# Reading a minibinder interface on the RNase P protein

The ribonuclease P protein component from Rhodococcus erythropolis posed a mixed chemical problem. Arginines and a lysine lay among exposed hydrophobic side chains, so a binder had to cover nonpolar surface while accommodating charged groups that are costly to strip of water. I compared variants of a 78-residue minibinder, judging each candidate against the parent, meaning the best design up to that point. All structures and outcomes here were computed rather than measured, and real binding may differ.

Target: MLPEPSRLRRHADFSVAVRRGRRMGRRDLVVHAFDREQVEALVVTNHGPRFGLIVSKAVGPAVIRHRVARRLRHICADFVGQVSPETDVVIRALPGAATASSAELAKQLRGGLTKMNLLVSVSEEP

Starting binder: VEMEVKDMFRDEQGELLLFGVFRAKNGRQYAWALIVSPNDPEPDVHVLDGPATEEERAEMRRAYEENRERYEELLRRR

In silico complex, binder last:
């Protein structure tokens, strides 16, 4: 479950991320990422990244779309500590997401974030 | 049923995206997105601040259809 502070909810935040953010297409996902500091955030932020999902009807019937959304929320929850702070990420699921495994979707999200240089490389302590 | 469009633009894939606030008949307000693919005339309605019920999705689709010409005209001006 993606915790509330890490969830995009407001239409303006979704719109800005998609309109002004960087776009990185993957096989089954489109990843949009926007640096919130570009909008003159004067306060030292301590909230980390936020994630929002848009699951197209092309993905399938409602049951399928809910499953895909749930998988993506769990995947995003795993990334909260790994994504650059002050980043709003909007993930758009493409039709292929209906048949992709959670592992495949996670790889695609990681790949997109990596190419946008948004992953903070933190080794887990052994 | 009121549907306020706060932002509208076409993405690089040619899809029309509308973002805004939707006030349902039951008085609840939702942040929403509507996506219209050039290859699919049916709008893809998404409630952004929580799971949409099937009735809420139908309300939003009807609101879009009742105002389709307006939304398409706004896009043409961009």
């Amino acid at each position: 479950m993606l915790p509330e502070p890490s969830r995009l909810r407001r239409h303006a935040d979704f719109s800005v991320a998609v309109r002004r953010g960087r776009r990185m297409g993957r096989r089954d996902l489109v990843v949009h990422a926007f640096d919130r500091e570009q909008v003159e955030a004067l306060v030292v932020t301590n909230h980390g990244p936020r994630f929002g999902l848009i699951v197209s009807k092309a993905v399938g019937p409602a049951v399928i779309r809910h499953r895909v959304a749930r998988r993506l929320r769990h995947i995003c929850a795993d990334f909260v500590g790994q994504v650059s702070p002050e980043t709003d990420v909007v993930i758009r699921a493409l039709p292929g997401a209906a048949t992709a495994s959670s592992a495949e979707l996670a790889k695609q999200l990681r790949g997109g974030l990596t190419k946008m240089n948004l992953l903070v490389s933190v080794s887990e302590e052994p | 049923v009121e549907m306020e469009v706060k932002d509208m633009f076409r993405d690089e894939q040619g899809e029309l995206l509308l973002f805004g606030v939707f006030r349902a008949k039951n008085g609840r307000q939702y942040a929403w997105a509507l996506i219209v693919s050039p290859n699919d005339p049916e709008p893809d309605v998404h409630v952004l601040d929580g799971p949409a019920t099937e009735e809420e999705r139908a309300e939003m689709r009807r609101a879009y259809e009742e105002n389709r010409e307006r939304y398409e005209e706004l896009l043409r001006r961009r």

## The first strand and the acidic stretch near target Lys57

Taken on its own, D7L appeared to strongly disfavor predicted binding. In the parent, Asp7 on the binder's first strand hydrogen-bonded to target Ser15 and formed a salt bridge with target Arg19. Leucine could supply neither interaction, which probably explained the loss, although the candidate gave no reliable pose to inspect.

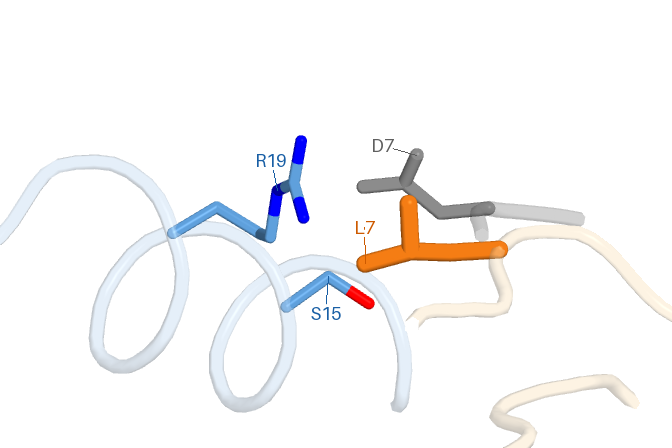
D7L beside target Ser15 and Arg19, with the old side chain in gray, the new one in orange and target residues in blue. Here and below, any dashes link polar atoms that lie close in one sampled model; the text counts only contacts that most of the models share.

Under F9V, predicted affinity went down. Binder Phe9, on the same strand, had rested against target Val18 and Arg19. The candidate could not be placed with confidence, but valine was plausibly too short to cover that surface.

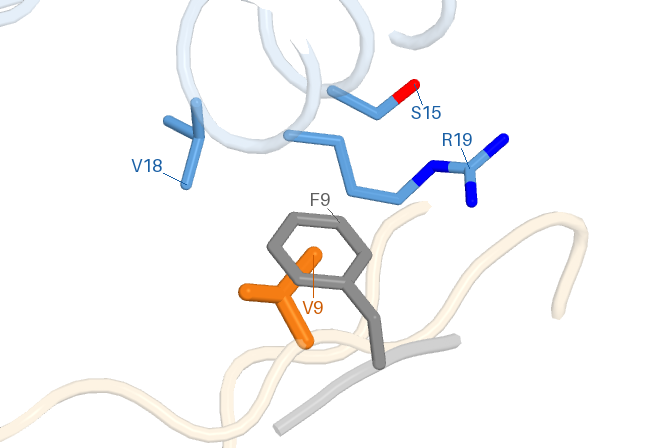
F9V with target Ser15, Val18 and Arg19.

Consider D40W, which tended to leave modelled binding alone. This binder loop position traded a salt bridge with target Lys57 for packing against target Ala58 and Pro95, perhaps an even exchange. Among other shifts, binder Asp11 lost its bridge to target Arg92. The swap was not kept.

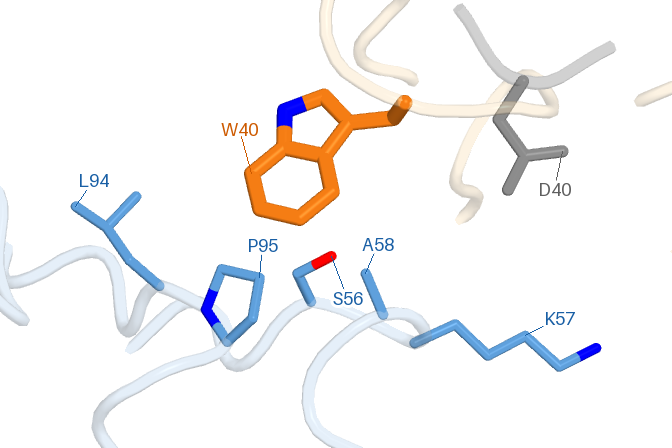
D40W near target Lys57, Ala58 and Pro95.

Against the target, F9E made for a much worse predicted binder. Glutamate offered a charge complementary to target Arg19, but removed the ring that had covered both that residue and target Val18. No dependable pose emerged, so blaming the lost packing was an inference.

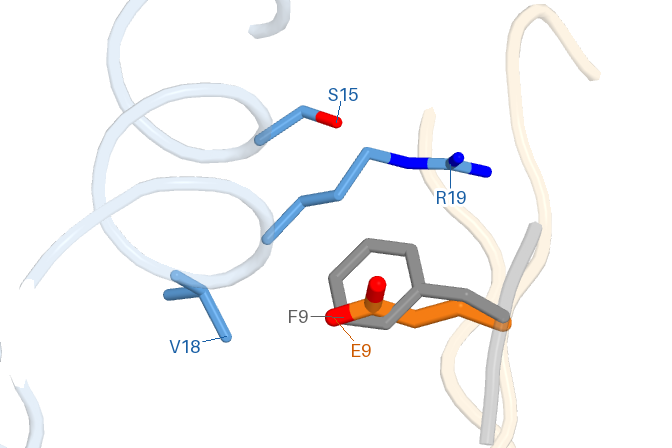
F9E laid onto the parent's pose, with target Ser15, Val18 and Arg19.

My read on the prediction for F9D: probably a large loss in affinity. The binding geometry was again uncertain. Aspartate, charged and shorter still than glutamate, presumably made a poor cover for target Val18 and the hydrocarbon stem of target Arg19.

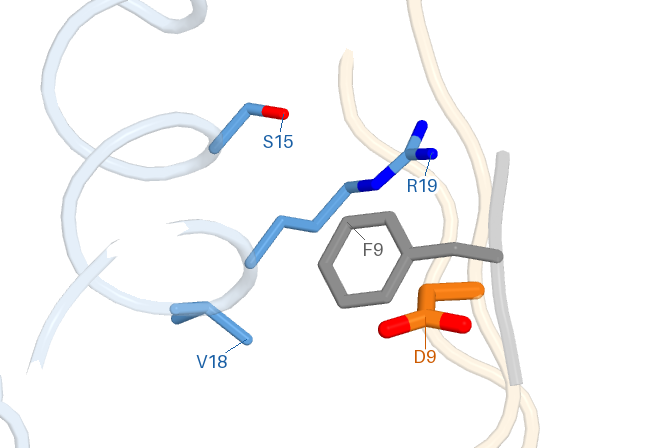
F9D alongside target Ser15, Val18 and Arg19.

By itself, D44T appeared to disfavor computed binding. Asp44, on the binder's fourth strand, had packed against target Ser56 and Lys57 and hydrogen-bonded to the latter's backbone. Threonine's hydroxyl may have been a poor substitute for the carboxylate, though there was no trustworthy pose to confirm it.

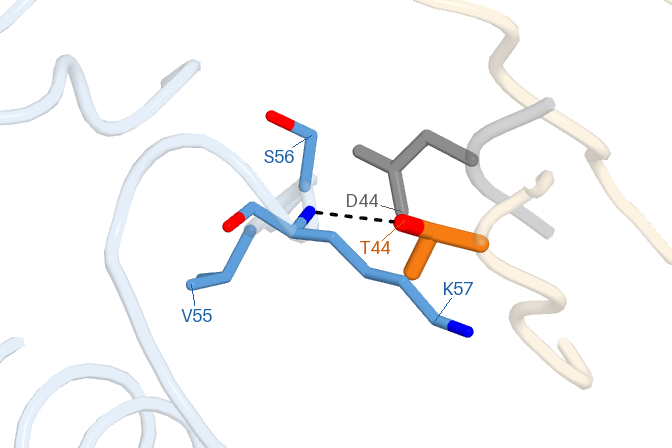
D44T with target Val55, Ser56 and Lys57.

## Across the binder's sheet

Under A31N, predicted affinity went up sharply. Ala31, on the binder's third strand, had sat against target Arg10 and His11. Asparagine kept both contacts and added a hydrogen bond to the His11 backbone, a likely source of the gain. Elsewhere, binder Gln13 gained a hydrogen bond to target Arg23, while binder Asp11 lost its bridge to target Arg92. This candidate became the parent.

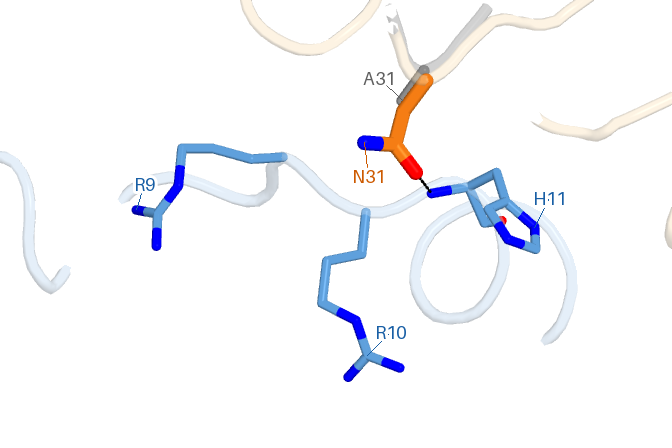
A31N beside target Arg9, Arg10 and His11.

Consider F9E on this new parent, which worsened modelled binding greatly. This time the contacts were readable: binder Glu9 lay against target Arg19 and formed a salt bridge with it, but the contact with target Val18 was gone. Binder Gln13 also let go of target Arg23. An added charge pair apparently could not replace the aromatic packing.

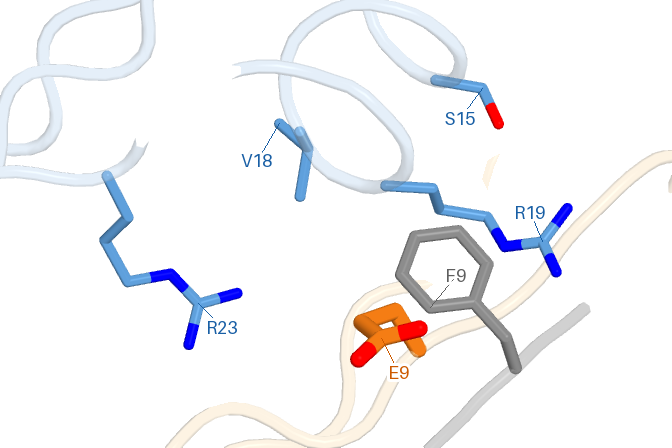
F9E with target Ser15, Val18, Arg19 and Arg23.

H46I made for a far worse binder in the prediction. His46, on the binder's fourth strand, had leaned on target Ile54, whereas isoleucine only grazed target Ile54, Val55 and Ser56. The contacts between binder Gln13 and target Arg23 disappeared too. Histidine's shape and reach seemed to matter more than added hydrophobicity.

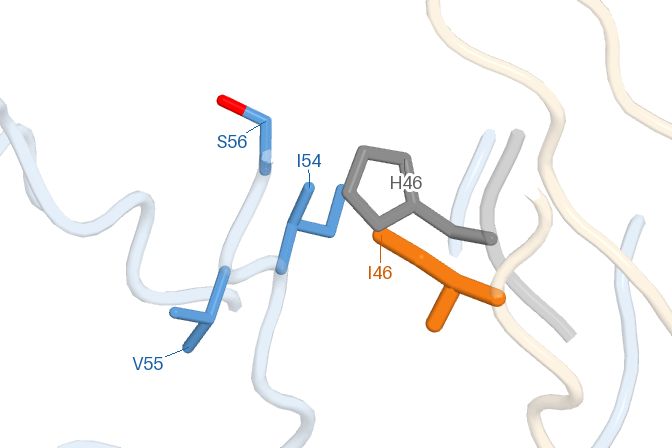
H46I facing target Ile54, Val55 and Ser56.

My read on N31D: probably a steep loss in computed affinity. Binder Asp31 preserved asparagine's packing and backbone hydrogen bond, and added a salt bridge to target Arg10 and another hydrogen bond to target His11. Those contacts did not explain the result. The cost of partly burying a charge was one possibility.

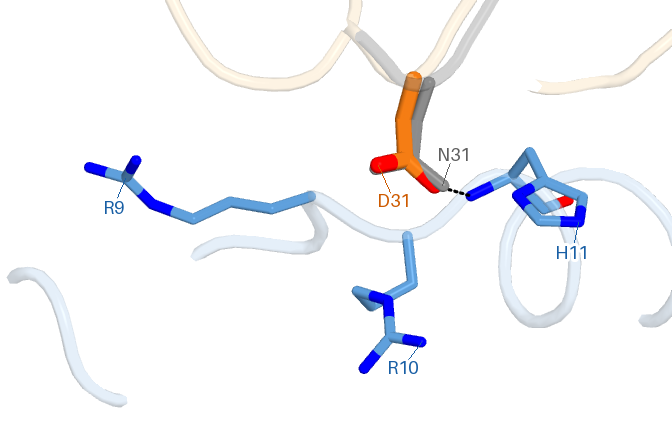
N31D near target Arg9, Arg10 and His11.

Taken alone, W32F appeared to favor predicted binding. Both rings at this position on the binder's third strand scarcely reached target His11, and binder Met8 lost a backbone hydrogen bond to target Arg19. The interface offered no clear reason for the gain, so phenylalanine may simply have suited the binder's own fold. The swap was carried forward with A31N.

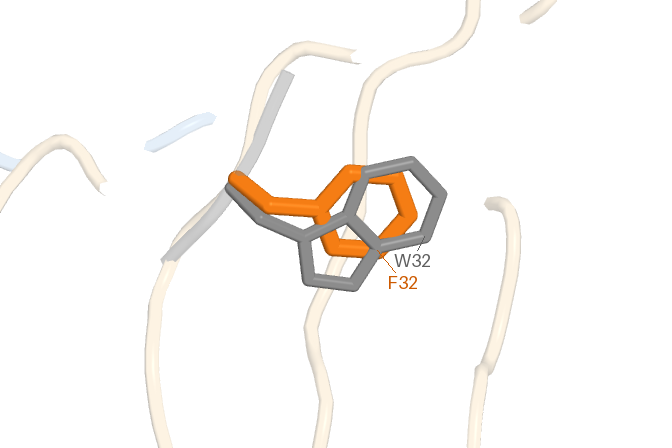
W32F, with no target residue close enough to be drawn.

Under E15D, expected affinity held steady. The shorter acid on the binder's second strand still formed a salt bridge with target Arg92, suggesting that either length would serve. Binder Asn31 picked up contact with target Arg9, while binder Ile35 lost touch with target Ile54. The parent kept Glu15.

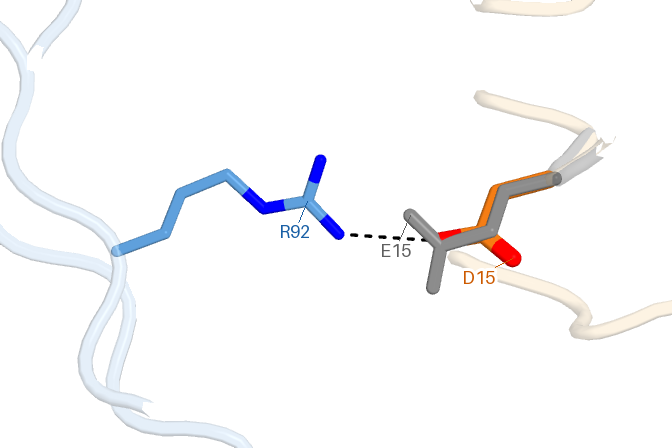
E15D beside target Arg92.

## Facing the target helix

Against the target, F19T made for a much poorer predicted binder. Phe19, on the binder's second strand, had spanned Phe14, Ser15 and Val18 of the target helix. Threonine reached only Ser15. Binder Ala33 gained contact with target Phe14, but that apparently fell short of replacing a broad ring over two hydrophobic side chains.

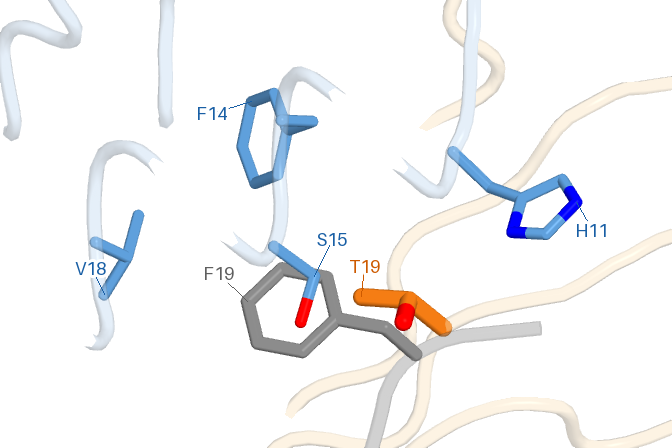
F19T with target His11, Phe14, Ser15 and Val18.

My read on R78Q: probably a gain in modelled affinity. The binder's C-terminal Arg78 had put a positive charge close to target Arg19. Neutral glutamine hardly touched that residue, and no new contacts appeared elsewhere, so relief of repulsion was the simplest explanation. The swap joined A31N and W32F in the parent.

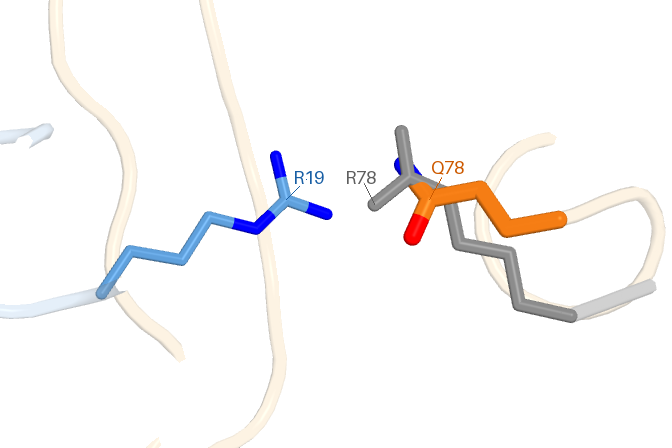
R78Q near target Arg19.

## Along the target's strands

In isolation, H46D appeared to weigh heavily against predicted binding. Where binder His46 had packed against target Ile54, aspartate merely brushed target Leu53, Ile54 and Val55. Since a hydrophobic replacement and an acidic one both loosened this contact, I suspected that the fit of the ring mattered.

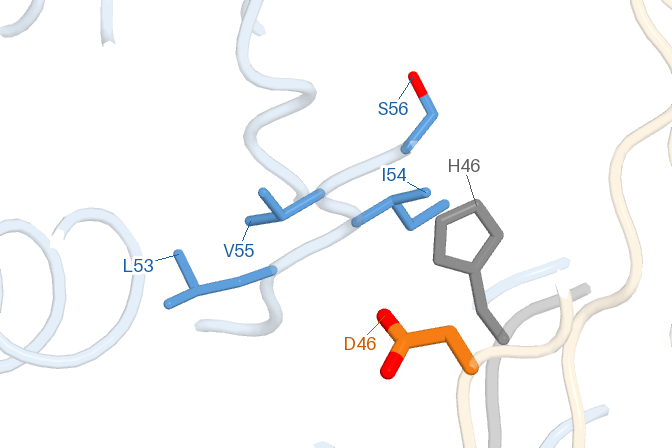
H46D alongside target Leu53, Ile54, Val55 and Ser56.

Under L17Y, computed affinity stayed about level. Leu17, on the binder's second strand, had made only glancing contact with target Val18 and Arg92. Tyrosine packed against the former and hydrogen-bonded to the latter, and binder Ile35 also met target Arg92. The contacts did not explain the lack of benefit, and Leu17 stayed.

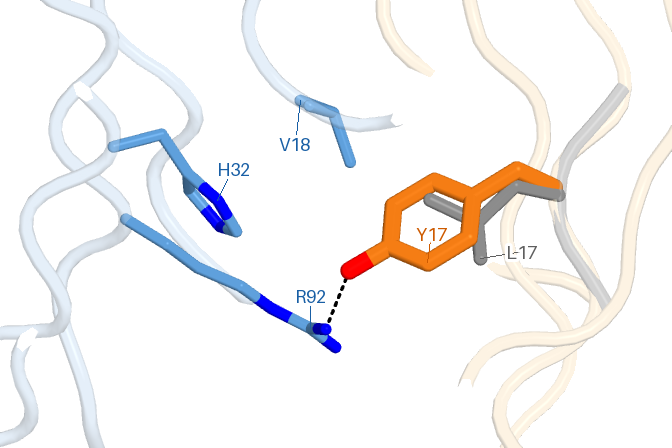
L17Y among target Val18, His32 and Arg92.

Consider D11E, which tended to leave predicted binding unchanged. In this parent, Asp11 on the binder's first strand hardly reached target Arg92, while the longer glutamate bridged to both target Arg23 and Arg92. The costs of shedding water and ordering flexible side chains may have cancelled the attraction. The swap was not retained.

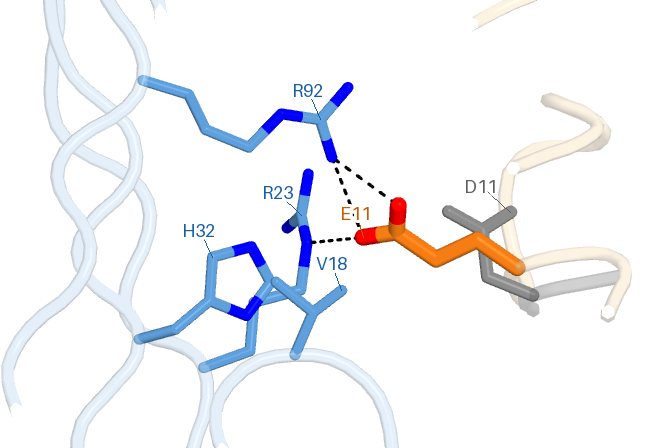
D11E with target Val18, Arg23, His32 and Arg92.

D44Y made for a far weaker binder in the model. Tyrosine still lay against target Lys57, but hydrogen-bonded to the target backbone at Val55, where aspartate had used Lys57. Binder Gln13 lost its hydrogen bond to target Arg23, and binder Phe19 came off target Val18, suggesting that the bulky ring disturbed the wider fit.

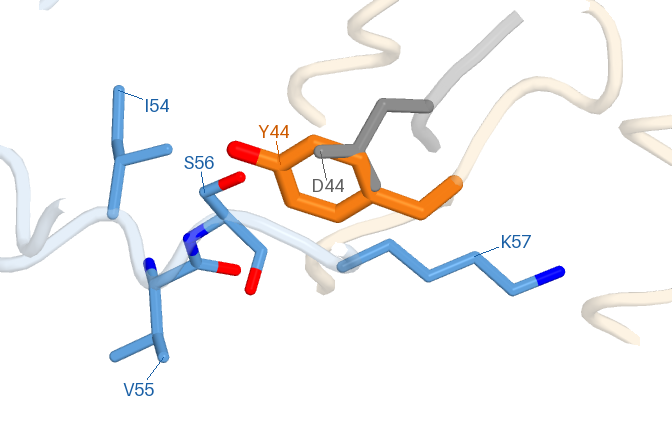
D44Y beside target Ile54, Val55, Ser56 and Lys57.

## The interface as a whole

The best design was A31N/W32F/R78Q, which ranked far above the start in predicted binding and had a confidently modelled interface.

Final binder: VEMEVKDMFRDEQGELLLFGVFRAKNGRQYNFALIVSPNDPEPDVHVLDGPATEEERAEMRRAYEENRERYEELLRRQ

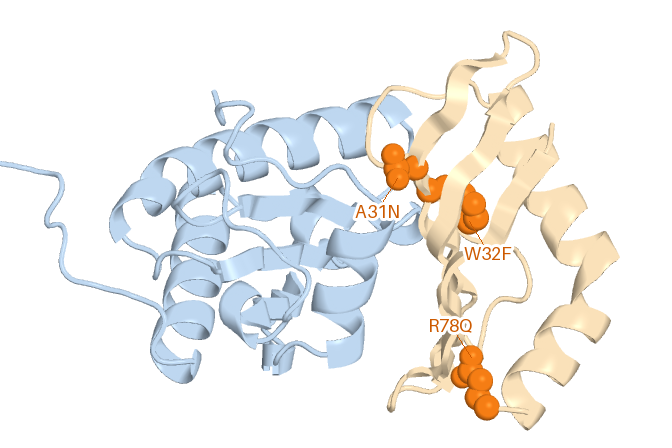
The final complex, with the target in pale blue, the binder in pale orange and the side chains changed by A31N/W32F/R78Q as orange spheres.

The predictions favored rings over the target's hydrophobic patches: binder Phe9 on target Val18 and Arg19, binder Phe19 across target Phe14, Ser15 and Val18, and binder His46 on target Ile54. They also favored compact polar side chains with specific partners: binder Asp7 at target Ser15 and Arg19, neutral binder Asn31 at the backbone of target His11, and binder Asp44 at the backbone of target Lys57. At the margins, they preferred phenylalanine at binder position 32 and uncharged glutamine at 78, while binder positions 11, 15, 17 and 40 each tolerated the one alternative tried.

By these predictions, the things to avoid were replacing those three interface rings with smaller or acidic side chains, giving up the hydrogen bonds of binder Asp7 or Asp44, and leaving a positive charge near target Arg19. Even on this basic surface, an extra acid at binder position 9 or 31 was strongly disfavored despite forming a salt bridge.